The target is the cell fate regulator YlbF (YheA/YmcA/DUF963 family) from Carboxydocella.

Target sequence: MSKVIEKARELAFALSECPELKEVREAEIAMNKDPEALEIIAEFQEKQQEFQEAFFAGRELTPEQELVRAAIESKMENNPSIRRYLEAQHQLEKLLQTVNTVIGQALSGDSACGSGGCASCGSTCG

Starting nanobody, numbered sequentially along the chain: QVQLVESGGRLVQTGGSLRLSCAASGDILRILNVGWFRQAPGKEREFVAAISWRGGDTYYADSVAGRFTISRDNAKNTVALQMNSLKPEDTAIYYCAAEEKILGIPFRNYWGQGTQVTVSS

All structures and changes in binding here come from computational assessment of predicted interfaces, not from measurement.

## Candidate 1: Gln108

With glutamine in place of the binder's Arg108, predicted binding is weaker than for the starting design. This CDR3 arginine forms a salt bridge with target Glu73, although it lies near the like-charged target Arg69. The variant cannot be placed reliably, but the bridge seems to outweigh the repulsion.

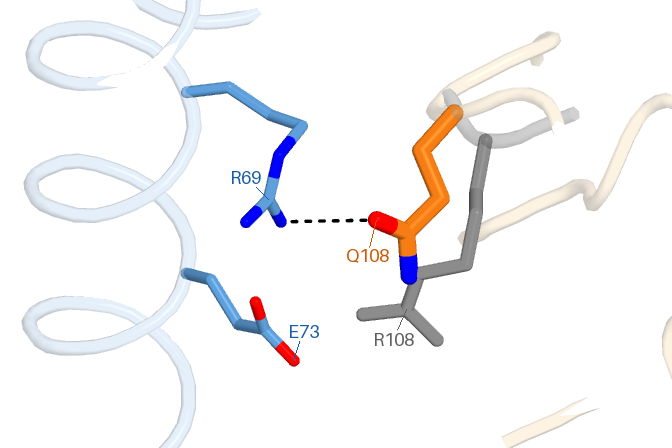
Glutamine (orange) in place of Arg108 (gray), with target Arg69 and Glu73 (blue). Only one of the repeated predictions is pictured each time, with dashes for its possible hydrogen bonds; only those that persist from model to model count as bonds in the text.

## Candidate 2: Leu108

Leucine in place of Arg108 makes the predicted grip far looser, and no dependable pose emerges. Leucine offers target Glu73 neither charge nor hydrogen bonds, which may be why it fares worse than glutamine. Arg108 stays.

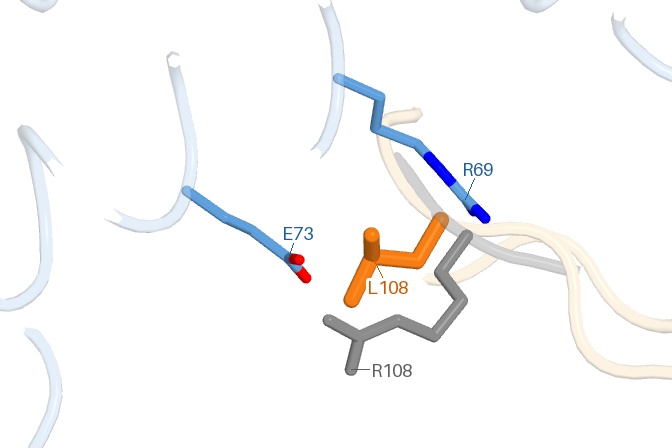
Leucine in place of Arg108, with target Arg69 and Glu73.

## Candidate 3: Thr26, Thr106, Ile109

With threonine in place of both Gly26 and Pro106, and isoleucine in place of Asn109, computed binding is weaker. Originally, the backbone of Gly26 in CDR1 hydrogen-bonds to target Gln97, while in CDR3 Pro106 rests against target Gln48 and Gln52, and Asn109 against target Phe55. The new arrangement is uncertain, and no single mutation can be blamed.

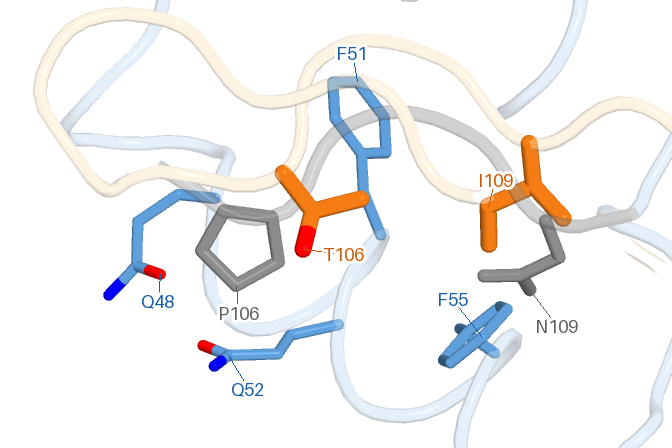
Threonine in place of Pro106 and isoleucine in place of Asn109, with target Gln48, Gln52 and Phe55.

## Candidate 4: Ile99

Isoleucine in place of Glu99 in CDR3 yields a far looser predicted binder, with no trustworthy pose. Glu99 hydrogen-bonds to target Gln52 and lies against target Phe55. A branched, nonpolar side chain may suit this partly polar site poorly.

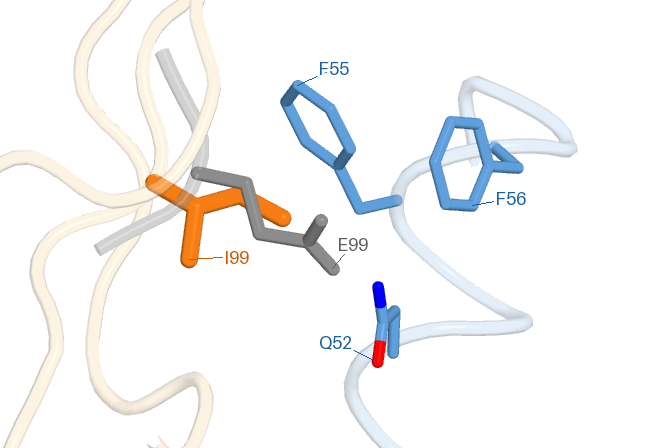
Isoleucine in place of Glu99, with target Gln52, Phe55 and Phe56.

## Candidate 5: Gln99, Val102, Leu105

For glutamine in place of Glu99, valine in place of Ile102 and leucine in place of Ile105, all in CDR3, predicted affinity is higher. Gln99 keeps target Phe55 but loses the hydrogen bond to Gln52. Val102 stays on target Phe44 and trades Leu86 for Met76, while Leu105 retains target Phe44, Gln45 and Gln48.

Elsewhere, binder Asn33 now meets target Phe55, and binder Phe107 meets target Phe51. A better fit to this hydrophobic surface is plausible, though no mutation earns the credit alone. All three are carried forward in the best design so far.

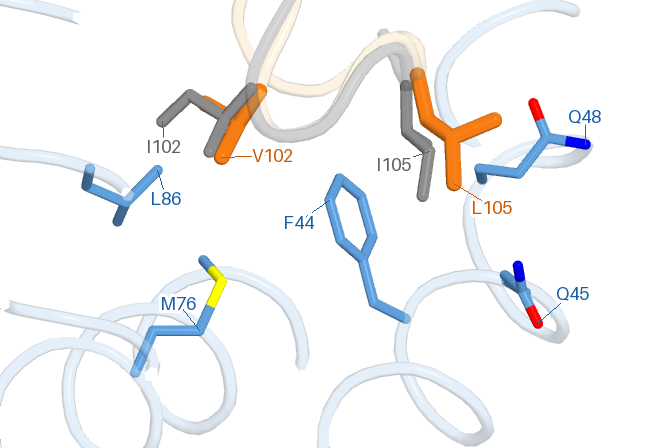
Leucine in place of Ile105 and valine in place of Ile102, with target Phe44, Gln48, Met76 and Leu86.

## Candidate 6: Tyr30, Ala103, Ser105

Given tyrosine in place of Arg30, alanine in place of Leu103 and serine in place of Leu105, the nanobody is predicted to bind more loosely. In CDR1, Tyr30 loses arginine's faint contact with target His90. Leu103 had covered target Ile41, Phe44, Tyr85 and Leu86, whereas alanine only grazes Leu86. Ser105 leaves the patch around target Phe44 and hydrogen-bonds to Glu73.

The pose shifts, and binder Val102 loses target Phe44 and Met76. New contacts from binder Pro106 apparently cannot repay the lost hydrophobic packing.

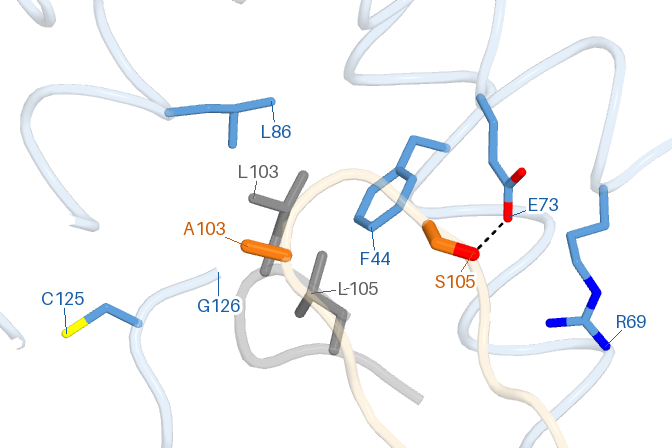
Serine in place of Leu105 and alanine in place of Leu103, with the old binder overlaid on the new pose beside target Phe44, Glu73 and Leu86.

## Candidate 7: Trp33

Tryptophan in place of Asn33 in CDR1 tightens the predicted grip. Asparagine reaches only target Phe55, while the broad indole ring spans Phe55 and Phe56, probably burying more of their aromatic surface. Binder Gln99 and Asn109 also gain hydrogen bonds to the backbone of target Phe51. Trp33 is kept.

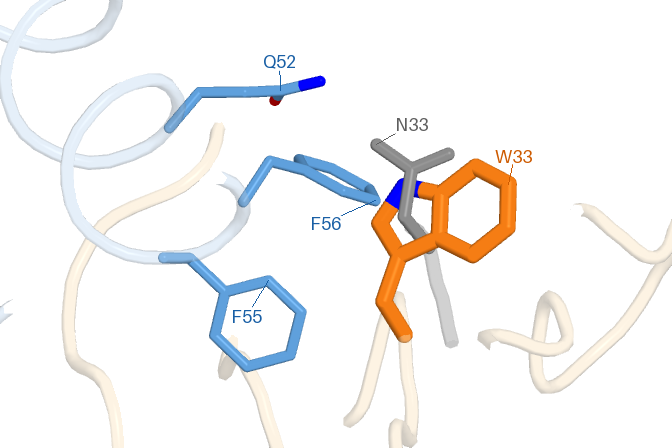
Tryptophan in place of Asn33, with target Gln52, Phe55 and Phe56.

## Candidate 8: Pro55

With proline in place of the binder's Gly55, computed binding is about the same as for the best design so far. Neither residue makes lasting contact with the target from this CDR2 position, so the mutation has little to act on. Glycine stays.

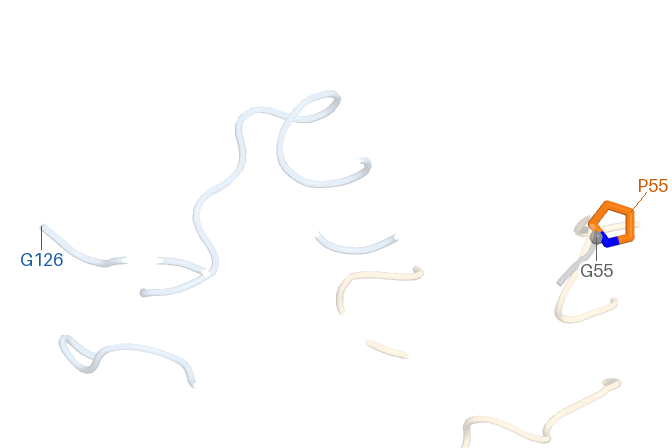
Proline in place of Gly55, with target Gly126.

## Candidate 9: Lys29

Lysine in place of Leu29 in CDR1 yields a far looser predicted binder. Leucine brushes target His90, Glu93, Lys94 and Gln97, and lysine brushes only Glu93. Repulsion from target Lys94 is possible, but such light contacts do not explain so large a loss.

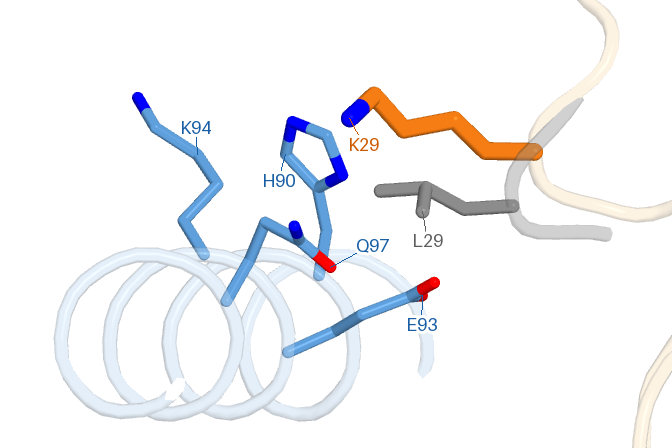
Lysine in place of Leu29, with target His90, Glu93, Lys94 and Gln97.

## Candidate 10: Pro103

For proline in place of Leu103, expected affinity is lower. Leucine's packing against target Phe44, Tyr85 and Leu86 gives way to contact with target Gln89 and a hydrogen bond from proline's backbone to Tyr85. The binder moves, its Arg30 gaining a salt bridge to target Glu93, while its framework residues Phe37 and Phe47 lose their contacts in the target's Phe55–Phe56 patch. The polar gains seem insufficient to offset the lost packing.

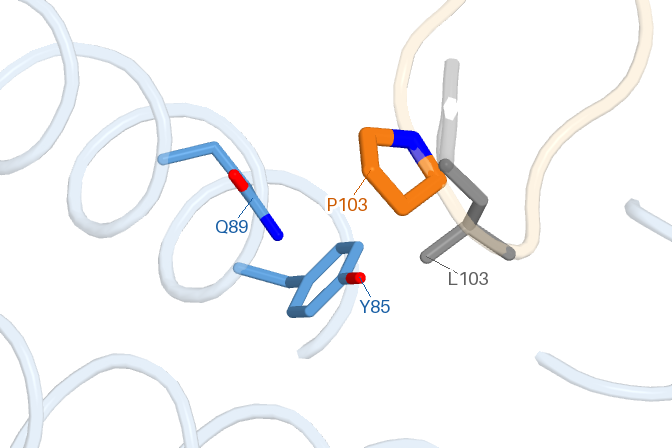
Proline in place of Leu103, with the old binder overlaid on the new pose beside target Tyr85 and Gln89.

## Candidate 11: Ile103

Given isoleucine in place of Leu103, the nanobody is predicted to bind far more loosely, and its placement is unresolved. Isoleucine matches leucine in size but branches nearer the backbone. This suggests that target Phe44, Tyr85 and Leu86 select for shape as well as hydrophobicity.

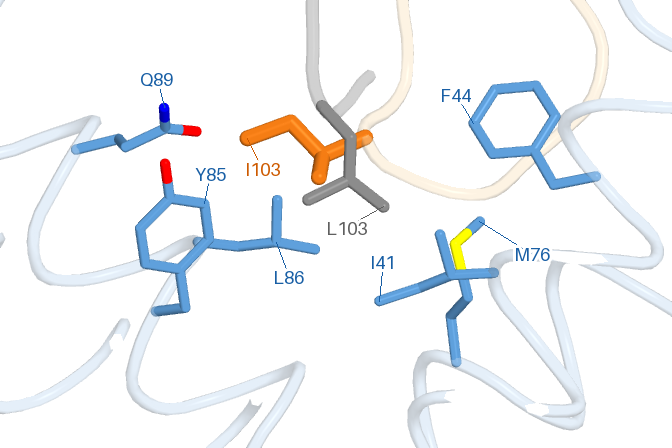
Isoleucine in place of Leu103, overlaid on the earlier pose beside target Phe44, Tyr85 and Leu86.

## Candidate 12: Leu108 in a new background

Leucine in place of Arg108, now in the best design so far, again leaves the predicted grip far looser. Here arginine lies against target Arg69 and still pairs with target Glu73. The variant has no reliable pose, suggesting that the accumulated mutations have not made the salt bridge dispensable.

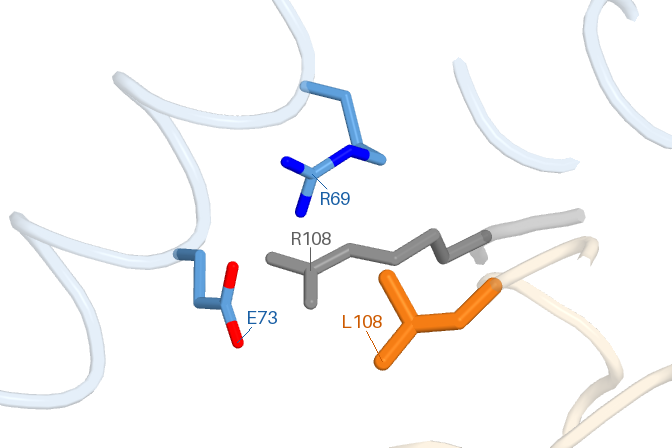
Leucine in place of Arg108, beside target Arg69 and Glu73.

## Candidate 13: Trp99

With tryptophan in place of Gln99, computed binding is far weaker, and the model settles on no clear complex. Gln99 touches target Phe55 and hydrogen-bonds to the backbone of target Phe51. A bulky indole probably cannot fit this space while preserving that bond.

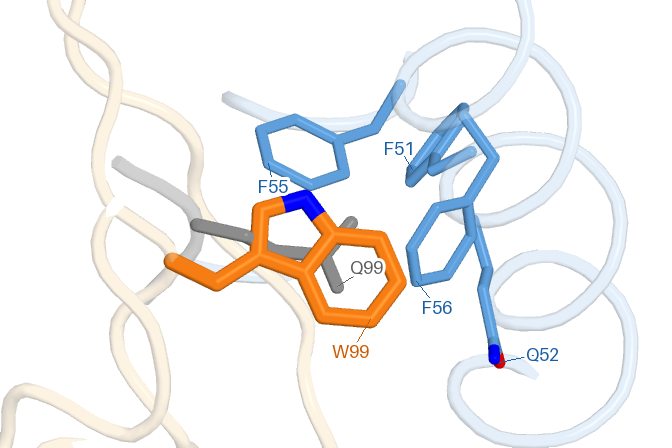
Tryptophan in place of Gln99, with target Phe51 and Phe55.

## Candidate 14: Phe109

Phenylalanine in place of Asn109 yields a far looser predicted binder of uncertain orientation. Asn109 also touches target Phe55 and bonds to the Phe51 backbone. Phenylalanine removes the polar group and adds bulk, and this candidate cannot separate the two effects.

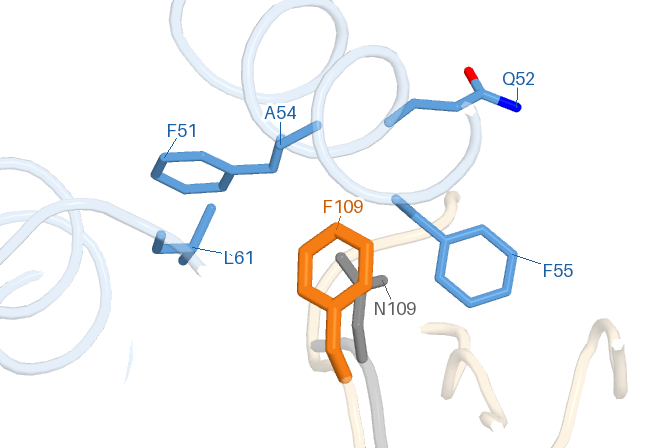
Phenylalanine in place of Asn109, with target Phe51, Ala54 and Phe55.

## Candidate 15: Leu33, Leu54, Ile98

For leucine in place of both Trp33 and Arg54, with isoleucine in place of Ala98, predicted affinity is similar to that of the best design so far. Leu33 still covers target Phe55 and Phe56, and position 98 in CDR3 still only skims Phe55. Leu54 in CDR2 gives up a salt bridge to target Glu93, and binder Gln99 loses its hydrogen bond. These losses may be minor or offset. None of the mutations is kept.

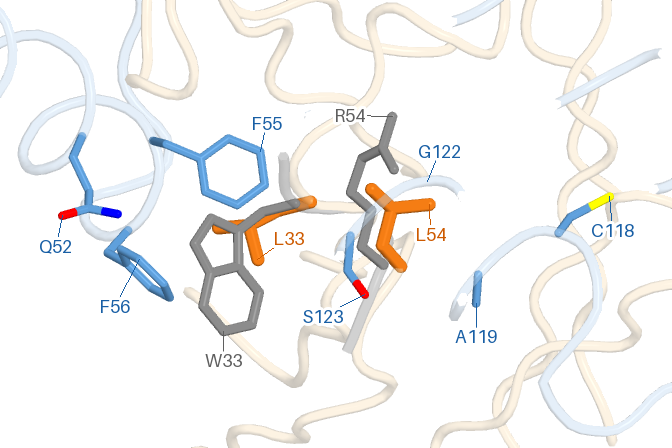
Leucine in place of both Trp33 and Arg54, with target Phe55, Phe56, Cys118 and Ser123.

## Candidate 16: Val30, Met98, Asn99

Given valine in place of Arg30, methionine in place of Ala98 and asparagine in place of Gln99, the nanobody is predicted to bind more loosely. In a shifted pose, position 30 trades a glancing contact with target Leu86 for packing against Glu93, while position 98 remains at the fringe of target Phe55. Asn99 keeps that ring, but both it and binder Asn109 lack the hydrogen bonds to the target's Phe51 backbone. The shorter reach at 99 may contribute, though it is not tested alone.

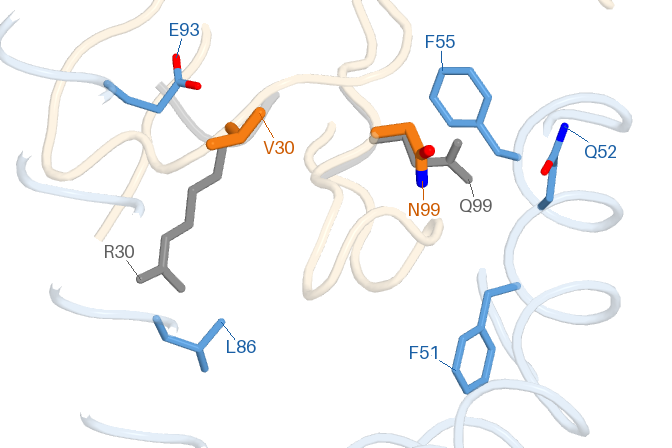
Asparagine in place of Gln99 and valine in place of Arg30, with target Phe51, Phe55 and Glu93.

## Candidate 17: Val109

Valine in place of Asn109 makes the predicted grip tighter. Valine gives up the hydrogen bond to target Phe51 but stays against target Phe55. Binder Ala50 gains target Phe56, while binder Ala97 loses Phe55. A compact nonpolar group appears to suit this site, which suggests that bulk was phenylalanine's problem. Val109 is carried forward.

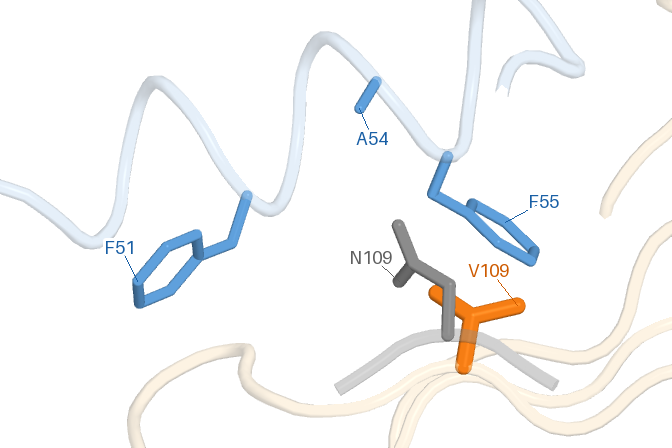
Valine in place of Asn109, with target Phe51, Ala54 and Phe55.

## Candidate 18: Val29, Asp105, Ile107

With valine in place of Leu29, aspartate in place of Leu105 and isoleucine in place of Phe107, computed binding is far weaker. Beforehand, Leu29 lies along target Glu93, Lys94 and Gln97, and Leu105 along target Phe44, Gln45 and Gln48. Phe107 nestles among target Phe44, Phe51, Arg69, Ile72, Glu73 and Met76. No credible pose results. Adding charge beside Phe44 and removing the aromatic ring could both hurt, but the mutations' effects cannot be separated.

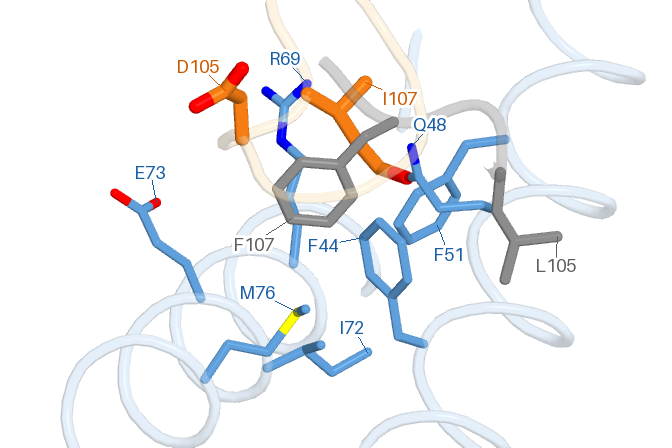
Isoleucine in place of Phe107 and aspartate in place of Leu105, with target Phe44, Phe51, Ile72 and Met76.

## What the target wants

The best design overall is candidate 17, carrying Trp33, Gln99, Val102, Leu105 and Val109. It is predicted to bind far better than the starting nanobody, with moderate confidence in the modelled interface.

Final sequence: QVQLVESGGRLVQTGGSLRLSCAASGDILRILWVGWFRQAPGKEREFVAAISWRGGDTYYADSVAGRFTISRDNAKNTVALQMNSLKPEDTAIYYCAAQEKVLGLPFRVYWGQGTQVTVSS

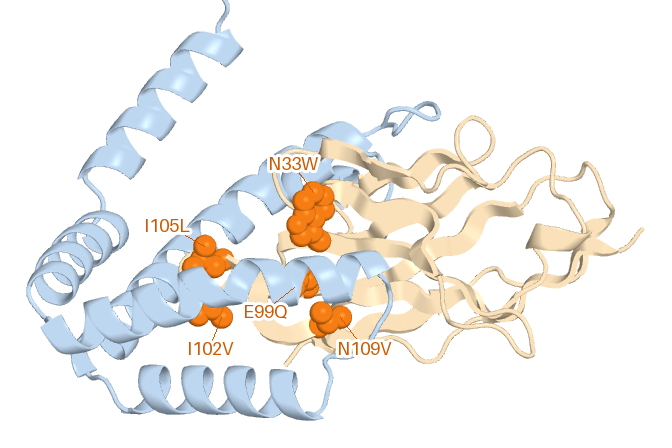
The final complex, with the target pale blue, the binder pale orange and the mutated side chains as orange spheres.

The predictions favor hydrophobic coverage of two target patches. Around target Phe44, Met76 and Leu86, the binder uses aliphatic Val102, Leu103 and Leu105 with aromatic Phe107, and leucine's shape appears especially important at 103. Around target Phe55 and Phe56, framework Phe37 and Phe47 work with a sizeable hydrophobic residue at 33 and a compact one at 109.

Among polar contacts, the predictions favor Arg108 paired with target Glu73, and a polar side chain of glutamine's length at 99 that reaches the target's Phe51 backbone. They disfavor neutral replacements for Arg108, aromatic bulk at 99 or 109, isoleucine at 99 or 103, proline at 103 and lysine at 29.